A phenylalanine on a loop of the target sits at the center of this site, with a pair of glutamates nearby and an isoleucine on a helix off to one side. The target is a DUF1540 domain-containing protein from Bacillota, and the binder is a nanobody, numbered sequentially along its chain rather than by an antibody scheme. All structures and binding outcomes here are predictions, with no affinity measurements behind them.

Target sequence: MTKLNCCVESCAFNKSECCCLNNIEVGGHKAEAPTNTCCQSFEEKSEAFTNDAMEPEMHLEVACEAKNCVYNSQGMCDAEHIDIAGISASAIGETLCATFHCE

Starting nanobody: QVQLVESGGRLVQTGGSLRLSCAASGDTFSRLTFGWFRQAPGKEREFVAAIYRIGSITYYADSVAGRFTISRDNAKNTVALQMNSLKPEDTAIYYCAARLISRSRKATEYWGQGTQVTVSS

In silico complex, binder last:
Amino acid sequence: MTKLNCCVESCAFNKSECCCLNNIEVGGHKAEAPTNTCCQSFEEKSEAFTNDAMEPEMHLEVACEAKNCVYNSQGMCDAEHIDIAGISASAIGETLCATFHCE
Amino acid sequence: QVQLVESGGRLVQTGGSLRLSCAASGDTFSRLTFGWFRQAPGKEREFVAAIYRIGSITYYADSVAGRFTISRDNAKNTVALQMNSLKPEDTAIYYCAARLISRSRKATEYWGQGTQVTVSS
């Protein structure tokens, strides 16, 4: 379980800088920098589909395609805390994992 | 392009049940978030239910919560709306809608032509 902070307020699942999903997937299997990663679970808010009754999760499971990240353990993130960025994102590729680090 | 075709609308009695189906064409089904909307005569189109592409997460309008169930079948490329305990106020044309989620572009919306549901008292 990883504590997640997400500043992507344009995401349908963002509430109070937390994520309302029980798990997310981070893309970027050949990433060399955070900007080469993305949150594949991102979905842009829609007026019609927004549900304010969702409750945010402080900790969730993070699957991650970036096998070269120091926090990646067999496709899962084992970092204590991660940050997802991309404040004005309107597409998956405009998001990123700011905690990504490769060696 | 995505095309959506609704089916299953018909006349039912109050308290009855009905299952609507929405078939989606194309090879992008897994990237679609679906919704059902309805429009009664003389009223604005209103949201009924949605199912996100992620984790089978669903949402319902308060007026249908507990009575309607949205589901998706990835093998058949279909979305269903199971409607139970139907009331006369559920009478409307029901529309299937989809949003195509992309890595590089804003989501694109697609709409079906609608199927008529009539609930008699």

At the start, binder T33, F37 and R99 surround that phenylalanine, target F49. CDR2 meets target F13 and the stretch from Q40 to E43, while CDR3 makes backbone hydrogen bonds with target I92 and G93. Each mutant is built on, and compared with, the best design so far, called the reference.

Y52F/Y59L/S102T is predicted to leave binding about unchanged. In CDR2, F52 keeps the tyrosine's contacts with target F13 and E43 and adds F49, while L59 trades target M54 for F49 and T50. In CDR3, T102 loses the backbone hydrogen bond to target I92, but binder R53 gains a salt bridge to target E43. Gains and losses may cancel, and the reference stays.

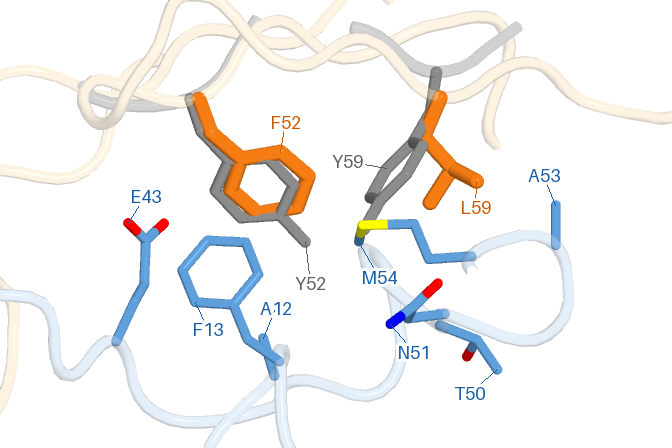
Y52F and Y59L near target F13, E43, N51 and M54, with old side chains gray, new ones orange and target residues blue. The close-ups each come from a single predicted structure, whose polar contacts are dashed; the description keeps to bonds found in a majority of the models.

R53N is predicted to impair binding severely. This CDR2 arginine hydrogen-bonds to the backbone of target Q40 and F42, and the mutant cannot be placed reliably on the target. Asparagine probably lacks the reach, and it offers no positive charge near target E43. As a lone substitution, it ties the loss directly to position 53.

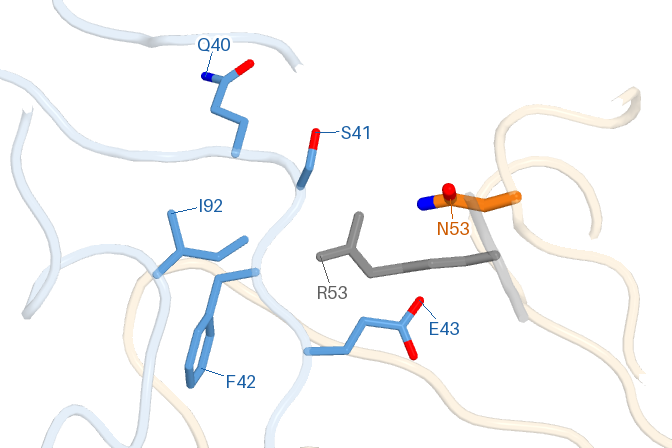
R53N beside target Q40, S41, F42 and E43.

R99T/R103V is computed to be strongly unfavorable. In the reference CDR3, R99 lies against target S46 and F49, and R103 pairs its backbone with target G93. The mutant yields no trustworthy complex. Short, branched side chains may cover F49 poorly or distort the loop, but the two effects cannot be separated.

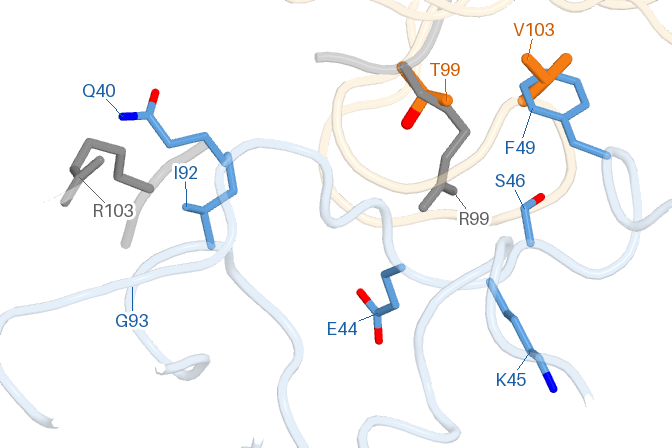
R99T and R103V, overlaid on the reference pose, with target S46, F49, I92 and G93.

I57S/I101V/R105G is predicted to impair binding greatly, leaving the binding mode uncertain. Binder I101 rests on target E43 and I92, whereas I57 only grazes target L21, and R105 target S90 and A91. These modest contacts do not explain so large a loss; a glycine that loosens CDR3 is one possibility.

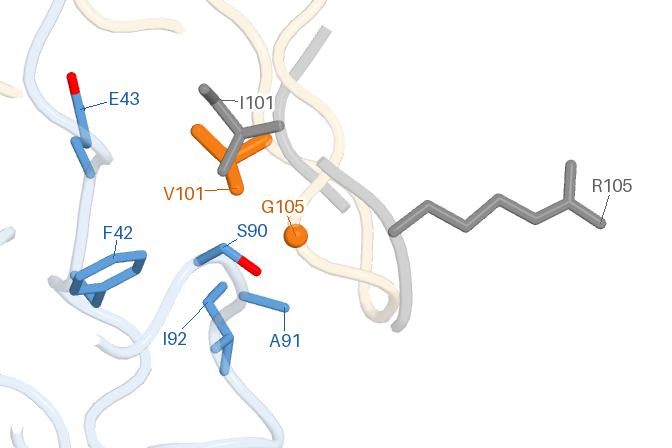
I101V and R105G near target E43, S90, A91 and I92.

R103Y is predicted to improve binding and becomes the reference. The backbone hydrogen bond to target G93 survives, and the ring now lies against target C38, I92 and G93. A broad aromatic face likely suits this mostly nonpolar patch better than a flexible, charged arginine does.

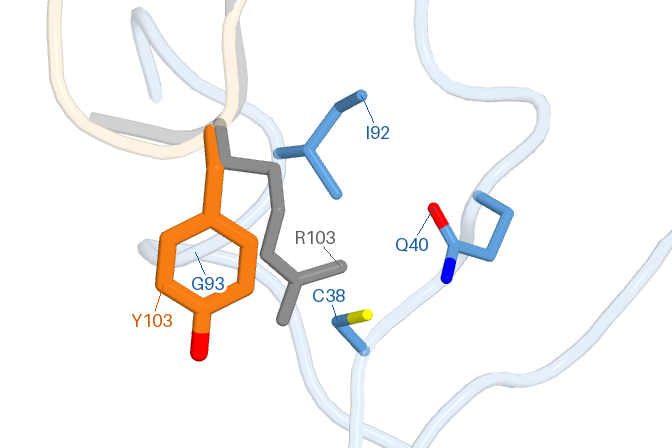
R103Y with target C38, Q40, I92 and G93.

For Y52D/R99G, the computed effect is strongly unfavorable, and no dependable pose emerges. The substitutions remove the ring that touches target F13 and E43, along with an arginine that covers target F49 and now hydrogen-bonds to S46 and the E44 backbone. Aspartate may also be repelled by target E43.

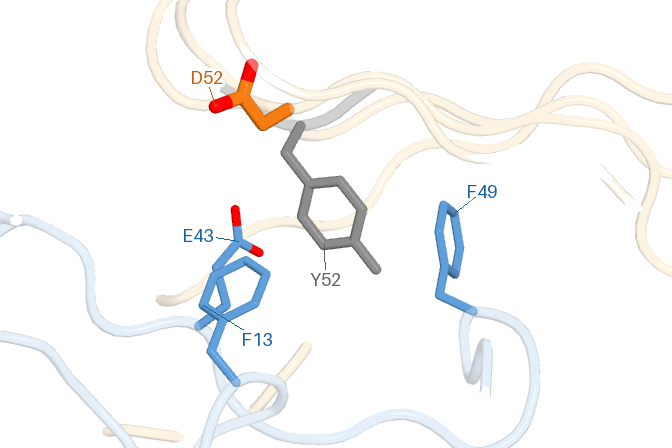
Y52D, overlaid on the reference pose, near target F13, E43 and F49.

I54V/Y103F is computed to be favorable, and both substitutions carry forward. In CDR2, I54 touches only target S41, yet the smaller valine also reaches target F13 and L21, perhaps because the loop settles closer. F103 keeps the ring contacts and makes backbone hydrogen bonds to target I92 as well as G93. Either change could supply the gain.

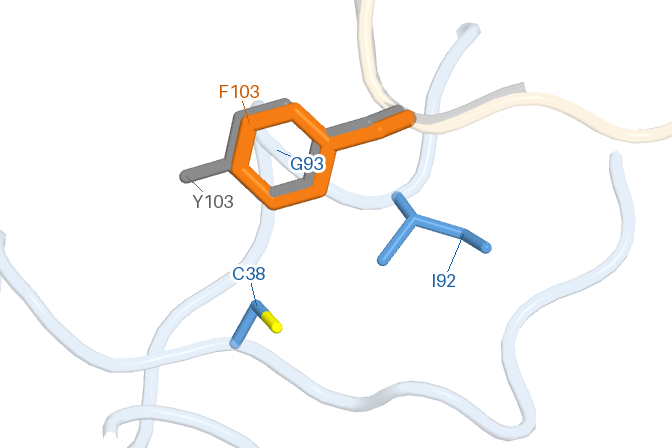
Y103F beside target C38, I92 and G93.

T33K/A50V/R53S/K106H is predicted to impair binding sharply. In the reference, T33 of CDR1 hydrogen-bonds to target E43 and joins binder A50 against target F49, while K106 forms a salt bridge with target E44. The mutant has no reliable placement. Losing R53 might suffice, given R53N, and larger residues may also crowd target F49.

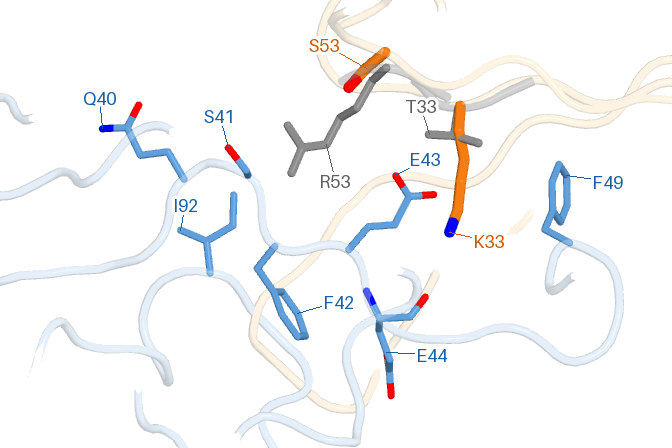
R53S and T33K, overlaid on the reference pose, with target Q40, F42, E43 and F49.

Y52T/G55E/K106P is computed to be highly unfavorable. T52 still touches target F13 but loses the tyrosine's contact with E43 and its hydrogen bond to the F49 backbone. P106 stays against target S90 without the E44 salt bridge. E55 merely brushes target L21, N22 and N23, and binder Y59 shifts from target N51 to M54. The missing ring at 52 is a plausible cause, though it is not tested alone.

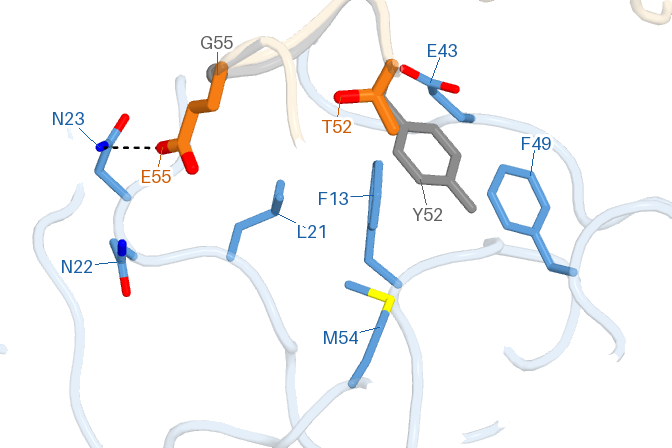
Y52T and G55E near target F13, L21, N22, N23 and E43.

R31N/G55E/F103Y is predicted to improve binding, giving a new reference. Position 31 in CDR1 makes no persistent contact either way, and Y103 preserves the contacts of F103. The visible change is in CDR2: where glycine made no steady contact, E55 leans on target L21 and N22 and hydrogen-bonds to the N22 and N23 backbones and the N23 side chain. Reaching this edge may help, although the same glutamate hardly engages it in the previous mutant.

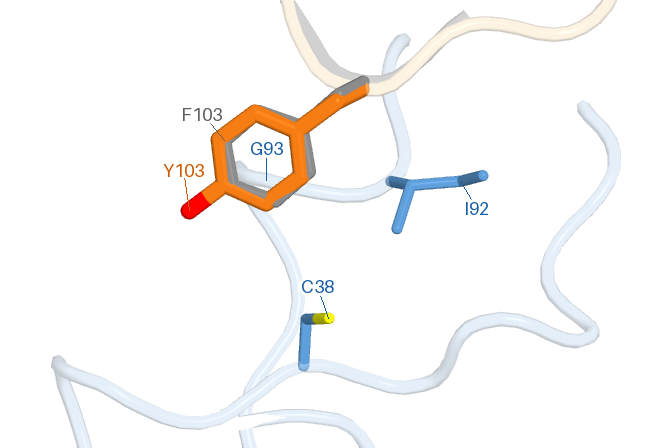
F103Y with target C38, I92 and G93.

F34M/R99K/S102T/K106P is computed to be favorable, and all four are kept. K99 gives up target S46 but retains what arginine has in the reference at target F49, the E43 salt bridge and the E44 backbone, suggesting that a long, positive side chain is what counts. M34, like F34, only skims target F49, and T102 here keeps the backbone bond to target I92. P106 loses the salt bridge to target E44, but binder A107 now touches that glutamate and hydrogen-bonds to it through its own backbone, possibly compensating.

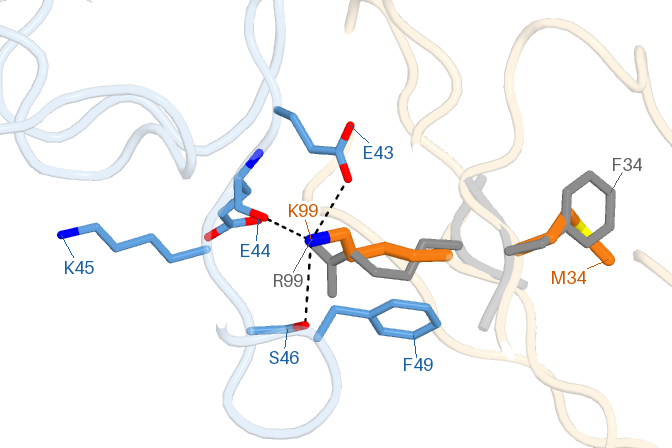
R99K and F34M near target E43, E44, S46 and F49.

A50W/R53Y/E109I is predicted to impair binding severely, with no credible complex. It replaces the alanine beside target F49 with the bulkiest side chain, removes the arginine that now salt-bridges target E43, and deletes the CDR3 glutamate that hydrogen-bonds to target S46. Any of these could contribute.

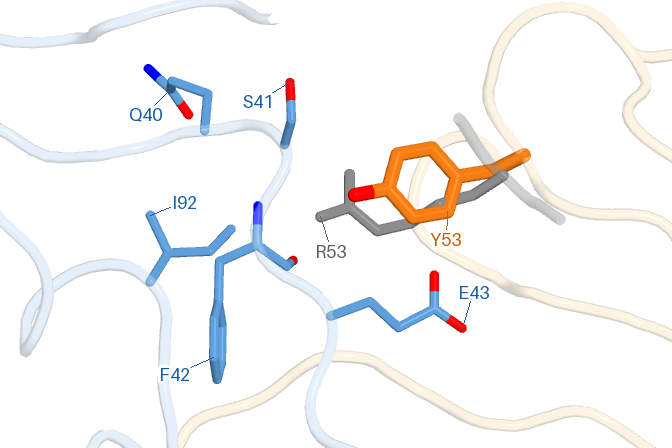
R53Y, overlaid on the reference pose, beside target Q40, F42 and E43.

With T33N/A50L/P106R, the computed result is very unfavorable and the pose is unresolved. In the reference, T33 and A50 flank target F49, T33 bonds to target E43, and P106 touches target S90. Every mutant that enlarges A50 fares badly, which suggests that target F49 needs the room, though other substitutions always accompany it.

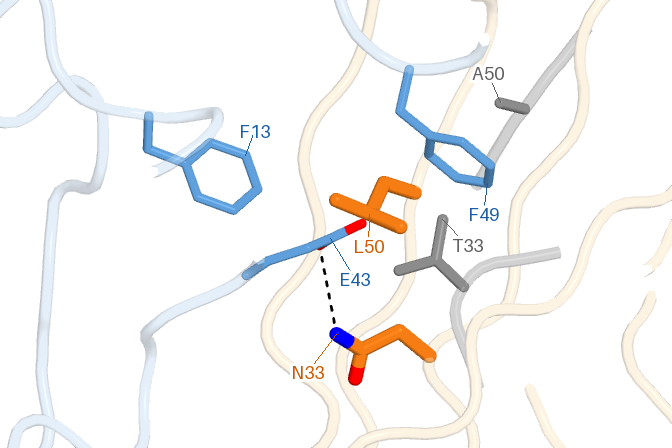
T33N and A50L with target F13, E43 and F49.

R53G/E109Y is predicted to impair binding greatly, and the nanobody finds no convincing position. Glycine cannot replace the arginine's bonds to target Q40, F42 and E43, and tyrosine puts a large ring where E109 bonds to target S46. The R53N result makes position 53 the likelier cause.

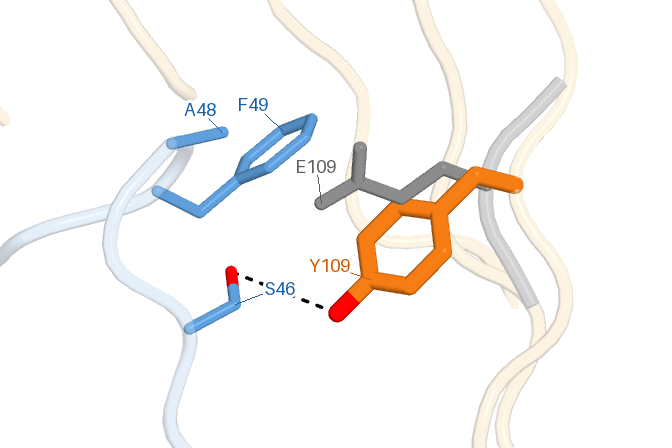
E109Y near target S46, A48 and F49.

I57L/E109N is computed to be roughly neutral and is not kept. L57 remains at the fringe of target L21. N109 loses the hydrogen bond to target S46 and sits only loosely by S46, A48 and F49, so that bond appears dispensable.

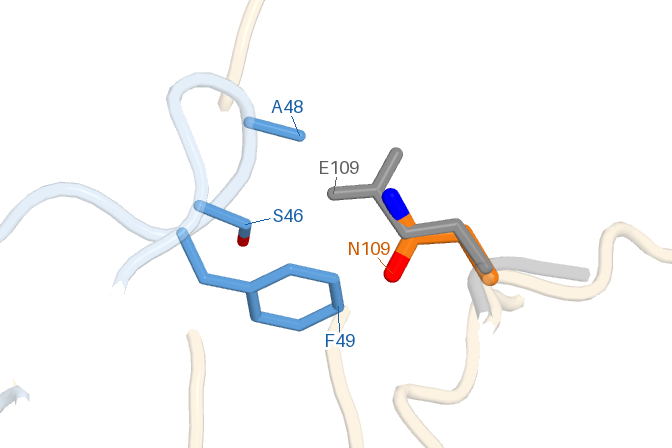
E109N beside target S46, A48 and F49.

E55M/I101T/P106R is predicted to improve binding and becomes the reference. R106 restores a salt bridge to target E44 and lies along both E44 and S90, while binder A107 loses its packing against E44. M55 exchanges the glutamate's hydrogen bonds and its touch on target L21 for simple contact with N23, so those bonds seem unnecessary. T101 keeps target I92 but leaves E43. The restored charge pair is an appealing explanation, but no mutant isolates it.

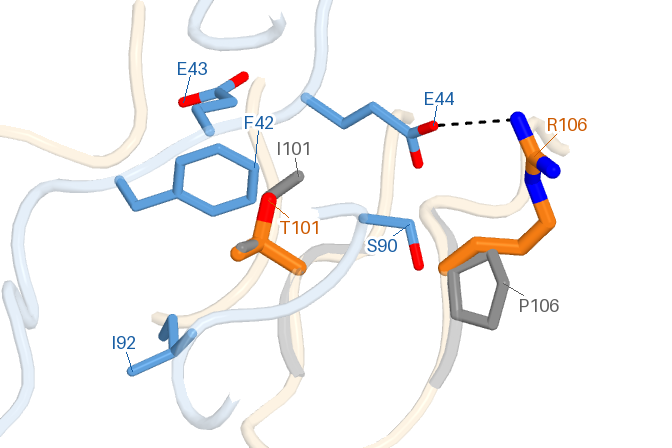
I101T and P106R with target E43, E44, S90 and I92.

This reference is the best design overall, predicted to bind far better than the start and modelled with a confident interface. It carries R31N/F34M/I54V/G55M/R99K/I101T/S102T/R103Y/K106R.

Final nanobody: QVQLVESGGRLVQTGGSLRLSCAASGDTFSNLTMGWFRQAPGKEREFVAAIYRVMSITYYADSVAGRFTISRDNAKNTVALQMNSLKPEDTAIYYCAAKLTTYSRRATEYWGQGTQVTVSS

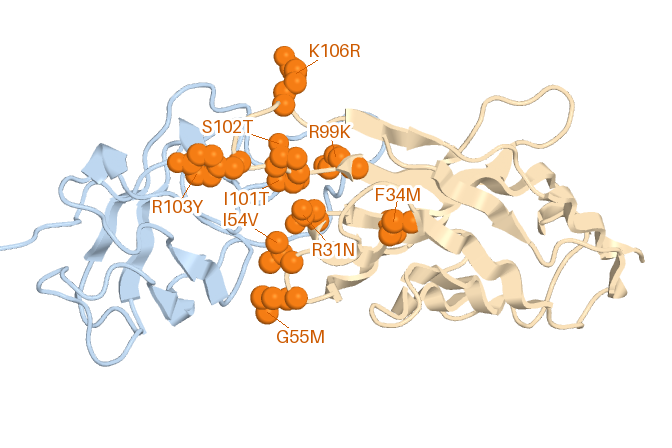
The whole final complex, with the target pale blue, the binder pale orange and side chains that differ from the start as orange spheres.

The predictions favor a binder that encloses target F49 and meets target E43 and E44 with long, positive side chains. Arginine at binder position 53 has the clearest support, since it bonds to both the target backbone and E43. Lysine or arginine suits 99, and arginine suits 106, although that charge can be spared. Around target F49, the favored arrangement keeps binder T33 and A50 small beside the framework's F37.

The predictions also favor aromatic rings at binder 52, against target F13, and at 103, against target I92 and G93, with the CDR3 backbone hydrogen-bonded to that helix. Binder positions 55, 102 and 109 appear more permissive. The main thing to avoid is replacing R53, followed, on the evidence of combined substitutions only, by shortening 99 to threonine or glycine, removing the ring at 52, or adding bulk at 33 and 50.